The binder, an antibody Fv, covered a surface on a TusA family sulfurtransferase from a Pseudomonadota bacterium where an exposed strand ran beside a helix. The strand offered backbone groups for hydrogen bonding, and the helix offered hydrophobic side chains with an acidic residue nearby.

Target sequence: MARTERAAQTLDMKGMNCPMPLIWARNMMEIMEPGESIEVLATDPGTIRDFKVYAKSAGHELVNWSETRGLITILLKKGAA

Starting design: VH: QVQLVQSGAEVKKPGSSVKVSCKASGGKIRNLLISWVRQAPGQGLEWMGWIFSVFGIANYAQKFQGRVIITADESSNTAYMELNSLKSEDTAVYYCAKTEKGFRISPTGVSDIIFGIWGQGTMVTVSS VL: DIVLTQTPLSLPVSLGDQASISCRSSQSLLDSNGNNYLHWYLQKPGQSPKLLIYKASNRYSGVPDRFSGSGSGTDFTLKISRVEAEDLGVYFCSQGLYTAPVTFGAGTKLELK

Backbone model:
Amino acid sequence: MARTERAAQTLDMKGMNCPMPLIWARNMMEIMEPGESIEVLATDPGTIRDFKVYAKSAGHELVNWSETRGLITILLKKGAA
Amino acid sequence: QVQLVQSGAEVKKPGSSVKVSCKASGGKIRNLLISWVRQAPGQGLEWMGWIFSVFGIANYAQKFQGRVIITADESSNTAYMELNSLKSEDTAVYYCAKTEKGFRISPTGVSDIIFGIWGQGTMVTVSS
Amino acid sequence: DIVLTQTPLSLPVSLGDQASISCRSSQSLLDSNGNNYLHWYLQKPGQSPKLLIYKASNRYSGVPDRFSGSGSGTDFTLKISRVEAEDLGVYFCSQGLYTAPVTFGAGTKLELK
């Protein structure tokens, strides 16, 4: 039977300055299971660097990211630890 | 699995307040998006508001602004809905419900809300 | 607010009948990803509502396959292929697509003739 856990959750942080997107992402990770992913939407250019550092230090996977016309989209996967 | 167990029925006088509890088990209340929904006798369902403690945000339906307060206590793993200035038309069964995963959240609110787990309901009767 | 209009409000059936319930939304519930944020709940007498169908056509865990949902945009249908006694009660459609209030239809009472 299909499970709703496969659906990505979305964290919409457009218009928020650093470090707010990261703070909210960390809180979202607290409620997720390992292997689950979130999509993070942001507009502050510093967000990509912040998420690269966070994923490495917390043991999460930055699956991919893009930046188009000021819109940053990050796919972040919760690690085992 | 998450379960939600609500406090017992209450009889109240007009002008008073009621505070209904919703205790979670199988999950931490801090991590749950909890809504309150009511149903007057023989009527449909009416959403009142929600709380999402991990983000420190709550939202109320406009009809209840100023009369409803939704809170959560992490130490007791319990959410609360307090409705003030009660009127006879507030006589209803009050439910708490947990939102399923897949929601969208921003500083301005939550969307894509789907209620998968419901409490058993609490009858509140307001009579003079 | 998004208004959901259900028809019929009362649906008398015999056990074994096929049943069909309609829900019309005042605004499109189709998002940019192709998801329709229209959900169906069943409330049996004396019980809390239970989720049946989410996002128009997905059966929730434990829901029998005699329940099916269809539709897109503003028009949605719940079908029960063969009504059983445990299916009797009030069916509500609901939406929670926007940050505006979650809204419900007025309900359709499925009852024995």
């Amino acid at each position: 039977m299909a499970r709703t856990e496969r659906a990505a959750q979305t964290l919409d942080m457009k218009g928020m300055n650093c470090p707010m997107p990261l703070i909210w992402a960390r809180n979202m990770m607290e409620i997720m299971e390992p292997g689950e992913s979130i999509e993070v939407l942001a507009t502050d250019p510093g967000t990509i660097r912040d998420f690269k550092v966070y994923a490495k230090s917390a043991g999460h996977e930055l699956v991919n990211w893009s930046e188009t016309r000021g819109l940053i989209t990050i796919l972040l996967k919760k690690g085992a630890a | 699995q998450v379960q939600l167990v609500q406090s017992g029925a209450e009889v109240k006088k007009p002008g008073s307040s009621v505070k209904v509890s919703c205790k979670a088990s199988g999950g931490k209340i801090r991590n749950l998006l909890i809504s309150w929904v009511r149903q007057a006798p023989g009527q449909g369902l009416e959403w009142m508001g929600w709380i999402f403690s991990v983000f420190g945000i709550a939202n109320y339906a406009q009809k209840f602004q100023g009369r409803v307060i939704i809170t959560a206590d992490e130490s007791s793993n319990t959410a609360y809905m307090e409705l003030n200035s009660l009127k006879s038309e507030d006589t209803a069964v009050y439910y708490c419900a947990k939102t399923e995963k897949g929601f969208r959240i921003s500083p301005t609110g939550v969307s894509d809300i789907i209620f998968g787990i419901w409490g058993q309901g609490t009858m509140v009767t307001v009579s003079s | 607010d998004i208004v959901l209009t259900q028809t019929p409000l009362s649906l008398p059936v015999s056990l074994g009948d096929q049943a069909s319930i309609s829900c019309r939304s005042s605004q499109s519930l189709l998002d940019s990803n192709g998801n329709n944020y229209l959900h169906w709940y069943l409330q049996k007498p004396g019980q809390s509502p239970k989720l049946l169908i989410y996002k128009a056509s997905n059966r929730y865990s434990g829901v029998p396959d005699r329940f099916s949902g269809s539709g897109s945009g503003t028009d949605f249908t719940l079908k029960i292929s063969r009504v059983e006694a445990e299916d009797l009660g009030v069916y509500f459609c609901s939406q929670g697509l926007y940050t505006a209030p979650v809204t419900f239809g007025a309900g359709t009472k499925l009852e024995l003739k």

Nothing was measured in a laboratory: every structure was computed, and every effect was judged from a model of the interface. Numbering runs sequentially along each chain rather than following an antibody scheme. Binder residues are marked VH or VL, and the starting design served as the first lead.

## Mutant 1

In CDR-H3, VH Ile105 was changed to Val and Ser106 to Leu. The isoleucine had formed backbone hydrogen bonds with target Thr10 and Asp12 and rested against Leu11 and Trp24, while the serine touched Asp12.

Predicted binding was impaired, and the lead stood. Valine kept those contacts and added target Met28, but VH Pro107 lost Trp24. A smaller anchor next to a bulkier neighbor may have shifted the loop.

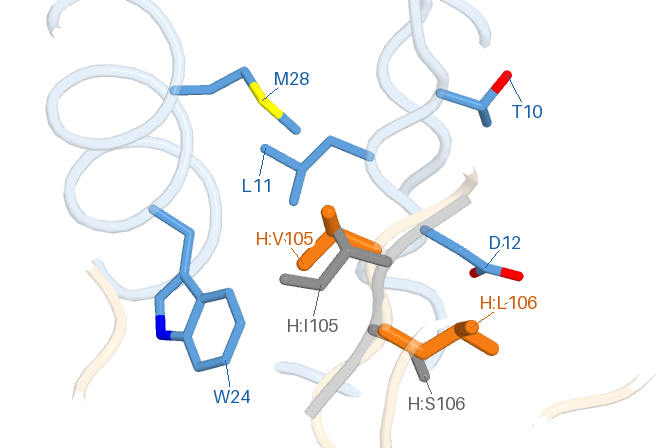
VH Ile105 to Val and Ser106 to Leu near target Asp12, Trp24 and Met28, with old side chains gray, new ones orange and target residues blue. These views use one predicted model apiece and draw its polar contacts as dashes; the text counts only contacts that most of the models share.

## Mutant 2

This mutant combined VH Arg30 to Ser, Phe55 to Leu, Arg104 to Tyr and Ile105 to Leu. In CDR-H1, Arg30 had formed a salt bridge with target Glu30. In CDR-H2, Phe55 lay across target Trp24, Asn27 and Met28. VH Arg104 touched target Thr10, beside the Ile105 anchor.

Computed affinity worsened sharply, so the changes were dropped. VH Tyr104 gained target Asp12 and Leu41, and Leu105 kept the old contacts. However, the salt bridge vanished and VH Leu55 missed target Asn27, losses that probably outweighed the gains.

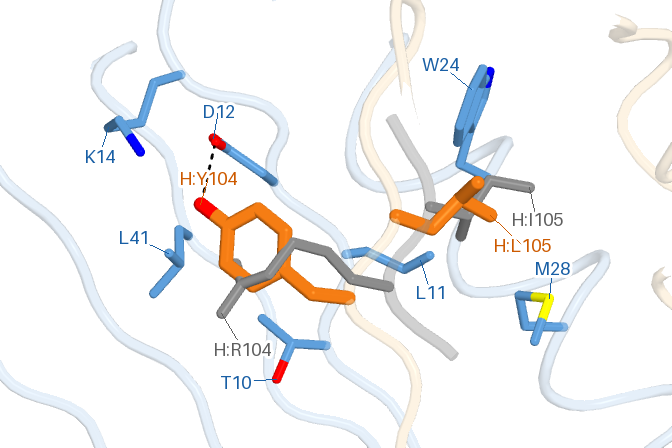
VH Ile105 to Leu and Arg104 to Tyr, with target Thr10, Asp12, Trp24 and Leu41.

## Mutant 3

VH Asn31 went to Lys, Phe103 to Tyr and Ile105 to Leu. The asparagine had touched target Ile31, and the isoleucine Leu11 and Trp24. The phenylalanine met target Gln9 and Met28, with a backbone bond to Thr10.

Calculations indicated that these changes favored complex formation, and this mutant became the current lead. VH Lys31 retained target Ile31, Tyr103 gave up target Met28, and Leu105 picked it up. VH Val54 lost target Asn27. Leucine may have fitted better between strand and helix, although its contribution was not isolated.

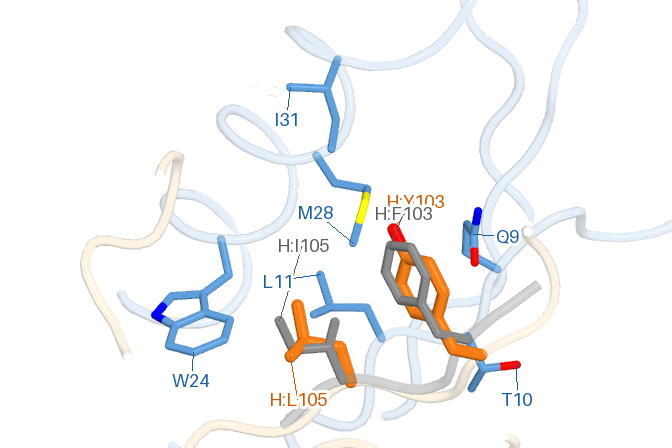
VH Ile105 to Leu and Phe103 to Tyr, with target Gln9, Leu11, Trp24 and Met28.

## Mutant 4

VH Val54 to Leu was paired with VL Asn33 to Asp. The valine had leaned on target Ile31, whereas the asparagine, in CDR-L1, had no stable contact.

The modelled hold was neither noticeably tighter nor looser, and the lead was retained. VH Leu54 traded target Ile31 for Asn27, and VL Asp33 grazed target Arg6. VH Arg104 lost both a salt bridge to target Asp12 and an unfavorable approach to Lys14. These exchanges may have canceled out.

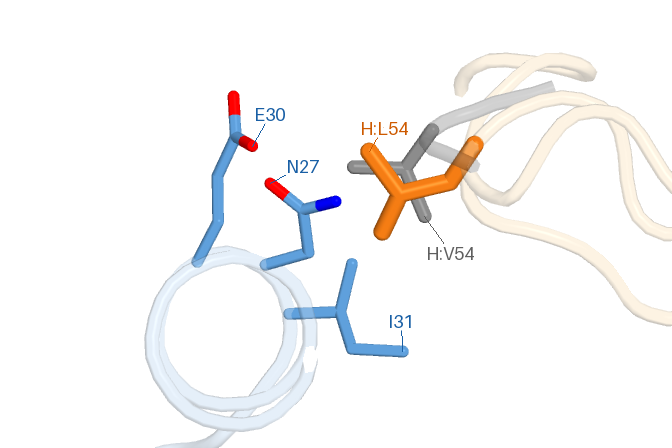
VH Val54 to Leu, with target Asn27, Glu30 and Ile31.

## Mutant 5

The changes were VH Phe55 to Leu, Leu105 to Ile and Pro107 to Asp. The first two residues had shared target Trp24 and Met28, and the proline nestled against Met13, Met16 and Trp24.

The prediction was a large setback, and nothing was kept. VH Ile105 preserved its contacts, but Leu55 again missed target Asn27, and Asp107 reached only target Met16. Placing a carboxylate in this hydrophobic patch was probably costly.

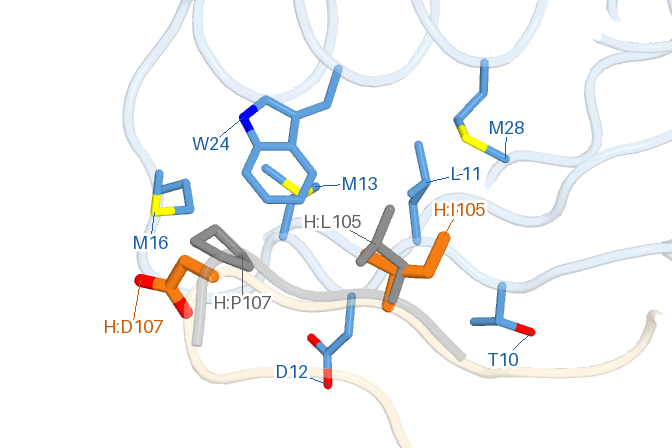
VH Leu105 to Ile and Pro107 to Asp, with target Met13, Met16, Trp24 and Met28.

## Mutant 6

Here VH Ile57 became Val, Tyr103 became Arg, Arg104 became Gly and Ser106 became Tyr. In that order, the old residues had engaged target Trp24, Gln9 and Thr10, Thr10 and Asp12, and Asp12.

Predicted binding was severely impaired, leaving the lead in place. The complex could not be modelled reliably, so contacts offered no explanation. One possibility is that a flexible glycine among such different neighbors unsettled CDR-H3.

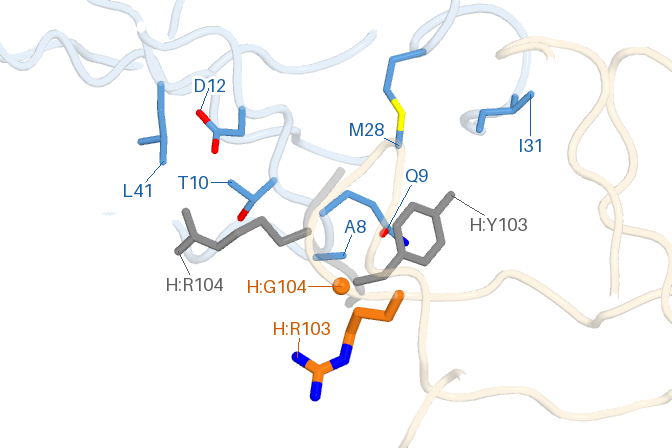
VH Tyr103 to Arg and Arg104 to Gly, with target Gln9, Thr10 and Asp12.

## Mutant 7

CDR-H3 received VH Lys101 to Tyr, Leu105 to Phe and Pro107 to His. The lysine had touched target Gln9 and paired with Glu36, the leucine bridged strand and helix, and the proline met Met13, Met16 and Trp24.

Computed affinity fell steeply, and the mutant was discarded. VH Phe105 held the same partners, but Tyr101 lost the salt bridge and His107 lost target Met13. The backbone bond from VH Gly102 to target Ala8 also disappeared, suggesting a poorer fit along the strand.

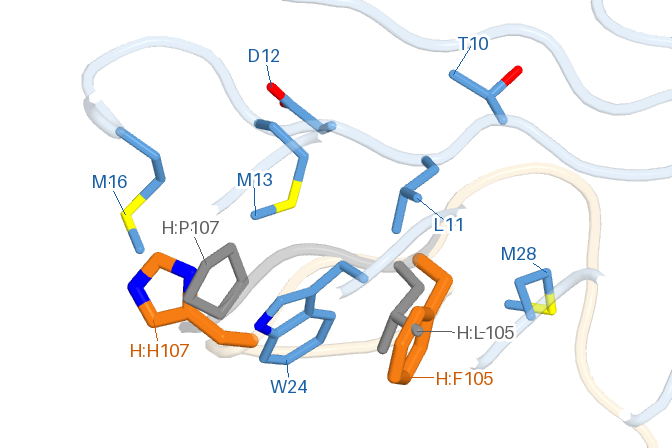
VH Leu105 to Phe and Pro107 to His, with target Leu11, Met13, Met16 and Trp24.

## Mutant 8

VH Lys31 to Asn, Tyr103 to Phe and Leu105 to Ile restored starting residues at sites facing target Ile31, Gln9 and the Trp24 patch. They came with VH Ile34 to Leu, at a position without stable target contact.

Calculations indicated that this combination disfavored complex formation, so the lead stayed. Of the changed residues, only VH Ile105 lost a partner, target Met28. This supported the earlier trio as a group, though Leu34 could also have contributed.

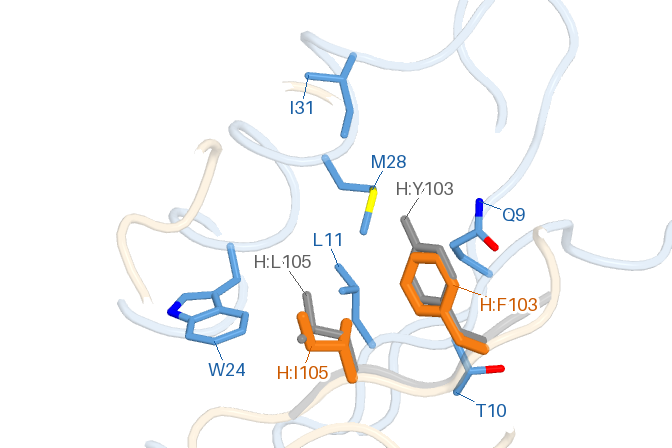
VH Leu105 to Ile and Tyr103 to Phe, with target Gln9, Leu11, Trp24 and Met28.

## Mutant 9

This mutant carried VH Arg30 to Pro, Tyr103 to Phe and Pro107 to Leu. The arginine had paired with target Glu30, the tyrosine lay along Gln9 and Thr10, and the proline occupied the patch around Met13.

The modelled hold was much looser, and the changes were set aside. The salt bridge, the VH Phe103 backbone bond to target Thr10, and the contacts with target Met13 and Ile31 from VH positions 107 and 54 were all missing. Hydrophobicity alone apparently could not replace proline's compact ring.

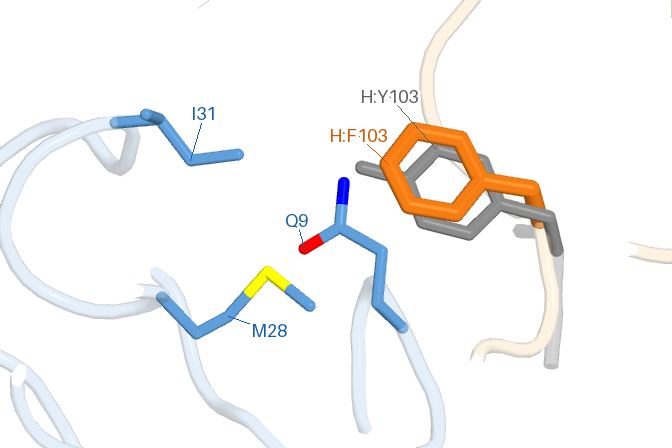
VH Tyr103 to Phe, with target Gln9, Met28 and Ile31.

## Mutant 10

VH Ile57 was changed to Leu, Lys101 to Arg and Tyr103 to Leu. The isoleucine had touched target Trp24, and both other residues pressed on Gln9.

The predicted result was a major setback, with the lead unchanged. VH Leu57 kept target Trp24 and Arg101 kept the Glu36 salt bridge, but neither Arg101 nor Leu103 packed against target Gln9. Conserving charge seemed insufficient without that packing.

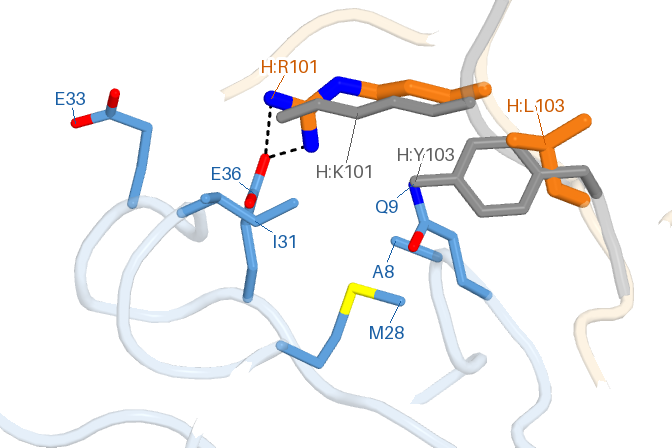
VH Tyr103 to Leu and Lys101 to Arg, with target Gln9 and Glu36.

## Mutant 11

The changes were VH Arg30 to Glu, Ile57 to Leu, Leu105 to Gly and Ser106 to Met. The old residues had met target Glu30, Trp24, the Leu11–Trp24–Met28 cluster and Asp12, respectively.

Binding was predicted to be greatly impaired, and none was adopted. No trustworthy arrangement of the complex emerged. On chemical grounds, glycine removed a hydrophobic anchor, and glutamate would be expected to repel target Glu30.

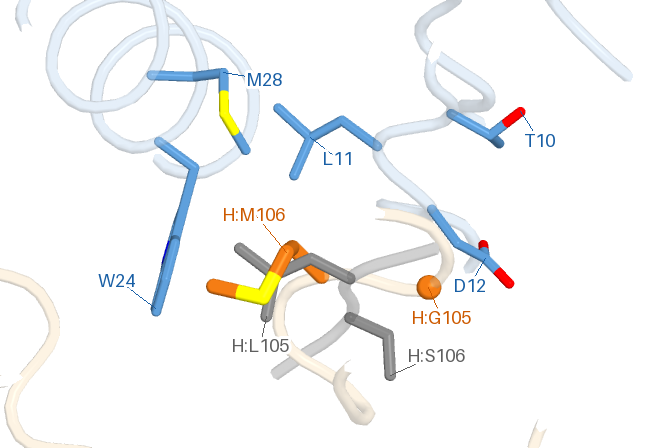
VH Leu105 to Gly and Ser106 to Met, with target Leu11, Asp12, Trp24 and Met28.

## Mutant 12

VH Ile57 went to Met, Gly102 to Ser and Pro107 to Val. The isoleucine had contacted target Trp24, the glycine's backbone bonded to Ala8, and the proline touched Met13, Met16 and Trp24.

Computed affinity worsened, and the lead remained. VH Met57 kept target Trp24, but Ser102 only brushed target Ala8 and Gln9. Target Met13 escaped VH Val107, as it had every proline replacement, and Met28 escaped VH Leu105. The loop may have depended on the distinctive backbone geometry of glycine and proline.

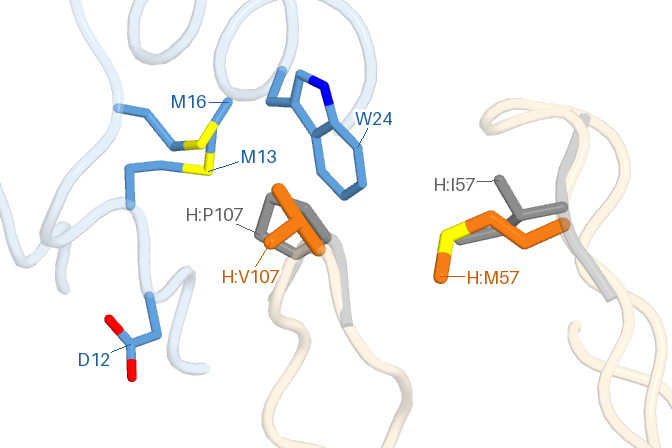
VH Pro107 to Val and Ile57 to Met, with target Met13, Met16 and Trp24.

## Mutant 13

This mutant joined VH Lys31 to Arg, Arg104 to Gln and Leu105 to Gln. The lysine had touched target Ile31, the arginine paired with Asp12 close to Lys14, and the leucine sat among Leu11, Trp24 and Met28.

Calculations indicated that complex formation was strongly disfavored, so the mutant was dropped. VH Arg31 gained a salt bridge to target Glu33 and a bond to the Ile31 backbone, while VH Gln104 lost its salt bridge. VH Gln105 kept leucine's partners, but burying a polar amide among them probably carried a penalty.

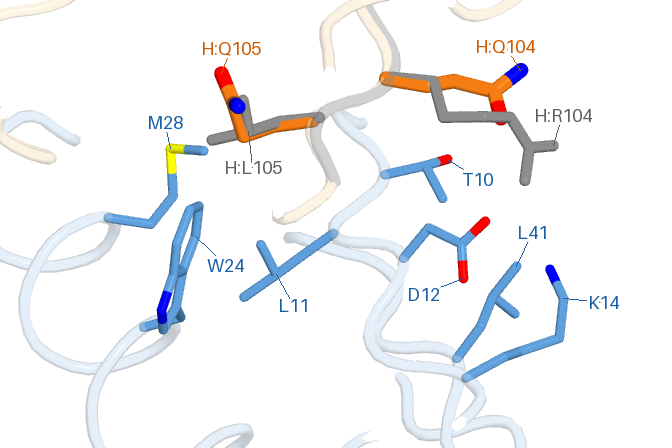
VH Leu105 to Gln and Arg104 to Gln, with target Leu11, Asp12, Trp24 and Met28.

## Mutant 14

VH Phe55 to Tyr, Ile57 to Met and Ala58 to Thr came with VL Arg59 to Tyr in CDR-L2. The phenylalanine had covered target Trp24, Asn27 and Met28, and the isoleucine touched Trp24. The other two had no stable contacts.

The modelled hold was tighter, making this the current lead. VH Tyr55 kept its packing and added hydrogen bonds to the backbone of target Trp24 and Met28, while VH Met57 stayed on Trp24. VH Thr58 and VL Tyr59 remained out of contact. The hydroxyl was a plausible contributor, but was not tested alone.

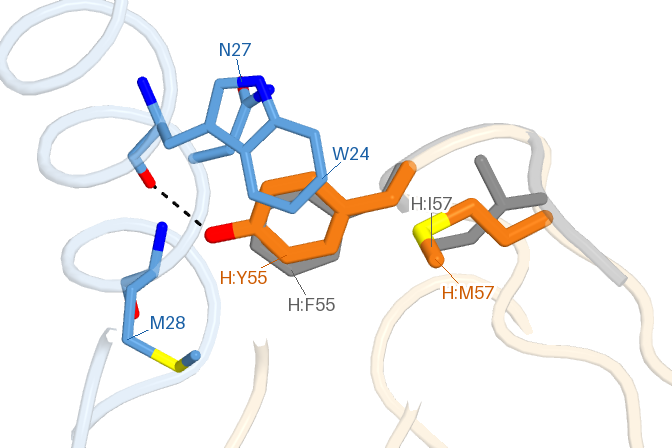
VH Phe55 to Tyr and Ile57 to Met, with target Trp24, Asn27 and Met28.

## Mutant 15

VH Leu33 became Ile, Tyr55 became Phe and Asp112 became Asn, while VL Tyr37 became Gln. Only VH Tyr55, packed and hydrogen-bonded against the helix, had steadily touched the target.

The prediction was an essentially neutral change, so the lead was kept. VH Phe55 lost the hydrogen bonds but retained the packing, and Tyr103 gained target Met28. Either the hydroxyl mattered less than the ring, or other changes compensated.

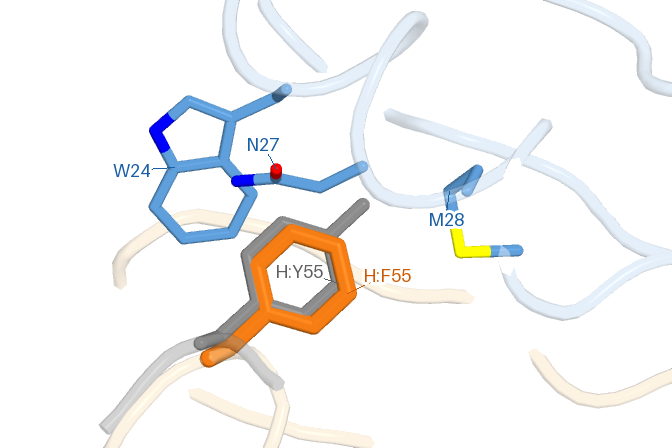
VH Tyr55 to Phe, with target Trp24, Asn27 and Met28.

## Mutant 16

VH Val54 to Ile was combined with VH Asp112 to Asn. In the current lead, the valine touched target Asn27 and Ile31, and the aspartate had no stable contact.

Predicted binding was improved, and both changes were carried forward. VH Ile54 kept both partners and added target Glu30. VH Lys31 moved from target Ile31 to Glu30, bonding to its backbone, while VH Asn112 stayed out of contact. Isoleucine probably extended valine's reach while preserving its branching, though an indirect effect of Asn112 was not excluded.

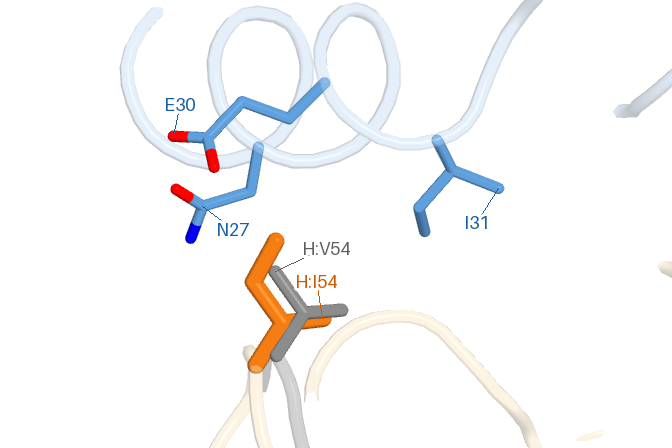
VH Val54 to Ile, with target Asn27, Glu30 and Ile31.

## What the predictions favored

Mutant 16 was the best design overall, with a confidently modelled interface and predicted binding far better than at the start. It carried VH Lys31, Ile54, Tyr55, Met57, Thr58, Tyr103, Leu105 and Asn112, plus VL Tyr59.

Final design: VH: QVQLVQSGAEVKKPGSSVKVSCKASGGKIRKLLISWVRQAPGQGLEWMGWIFSIYGMTNYAQKFQGRVIITADESSNTAYMELNSLKSEDTAVYYCAKTEKGYRLSPTGVSNIIFGIWGQGTMVTVSS VL: DIVLTQTPLSLPVSLGDQASISCRSSQSLLDSNGNNYLHWYLQKPGQSPKLLIYKASNYYSGVPDRFSGSGSGTDFTLKISRVEAEDLGVYFCSQGLYTAPVTFGAGTKLELK

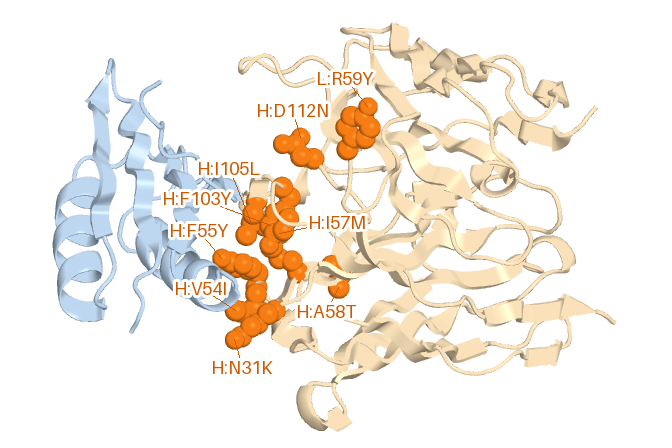
The final complex, with the target pale blue, the binder pale orange and side chains that differ from the start as orange spheres.

VH carried the interface. Along the strand, the predictions favored CDR-H3 backbone bonds to target Ala8, Thr10 and Asp12, with glycine at VH 102, an aromatic residue at 103 and small serine at 106. They favored leucine at VH 105 against target Leu11, Trp24 and Met28, and proline at VH 107 against target Met13, Met16 and Trp24.

On the helix, the preferred designs placed isoleucine at VH 54, an aromatic ring at 55 and methionine at 57, with lysine at 31 nearby. Around the edge, VH Arg30, Lys101 and Arg104 paired with target Glu30, Glu36 and Asp12, respectively.

Because changes came in groups, these individual preferences remain inferences. The predictions argued against replacing VH Pro107, putting glycine or a polar residue at VH 105, losing the ring at VH 55 or 103, and removing the flanking positive charges.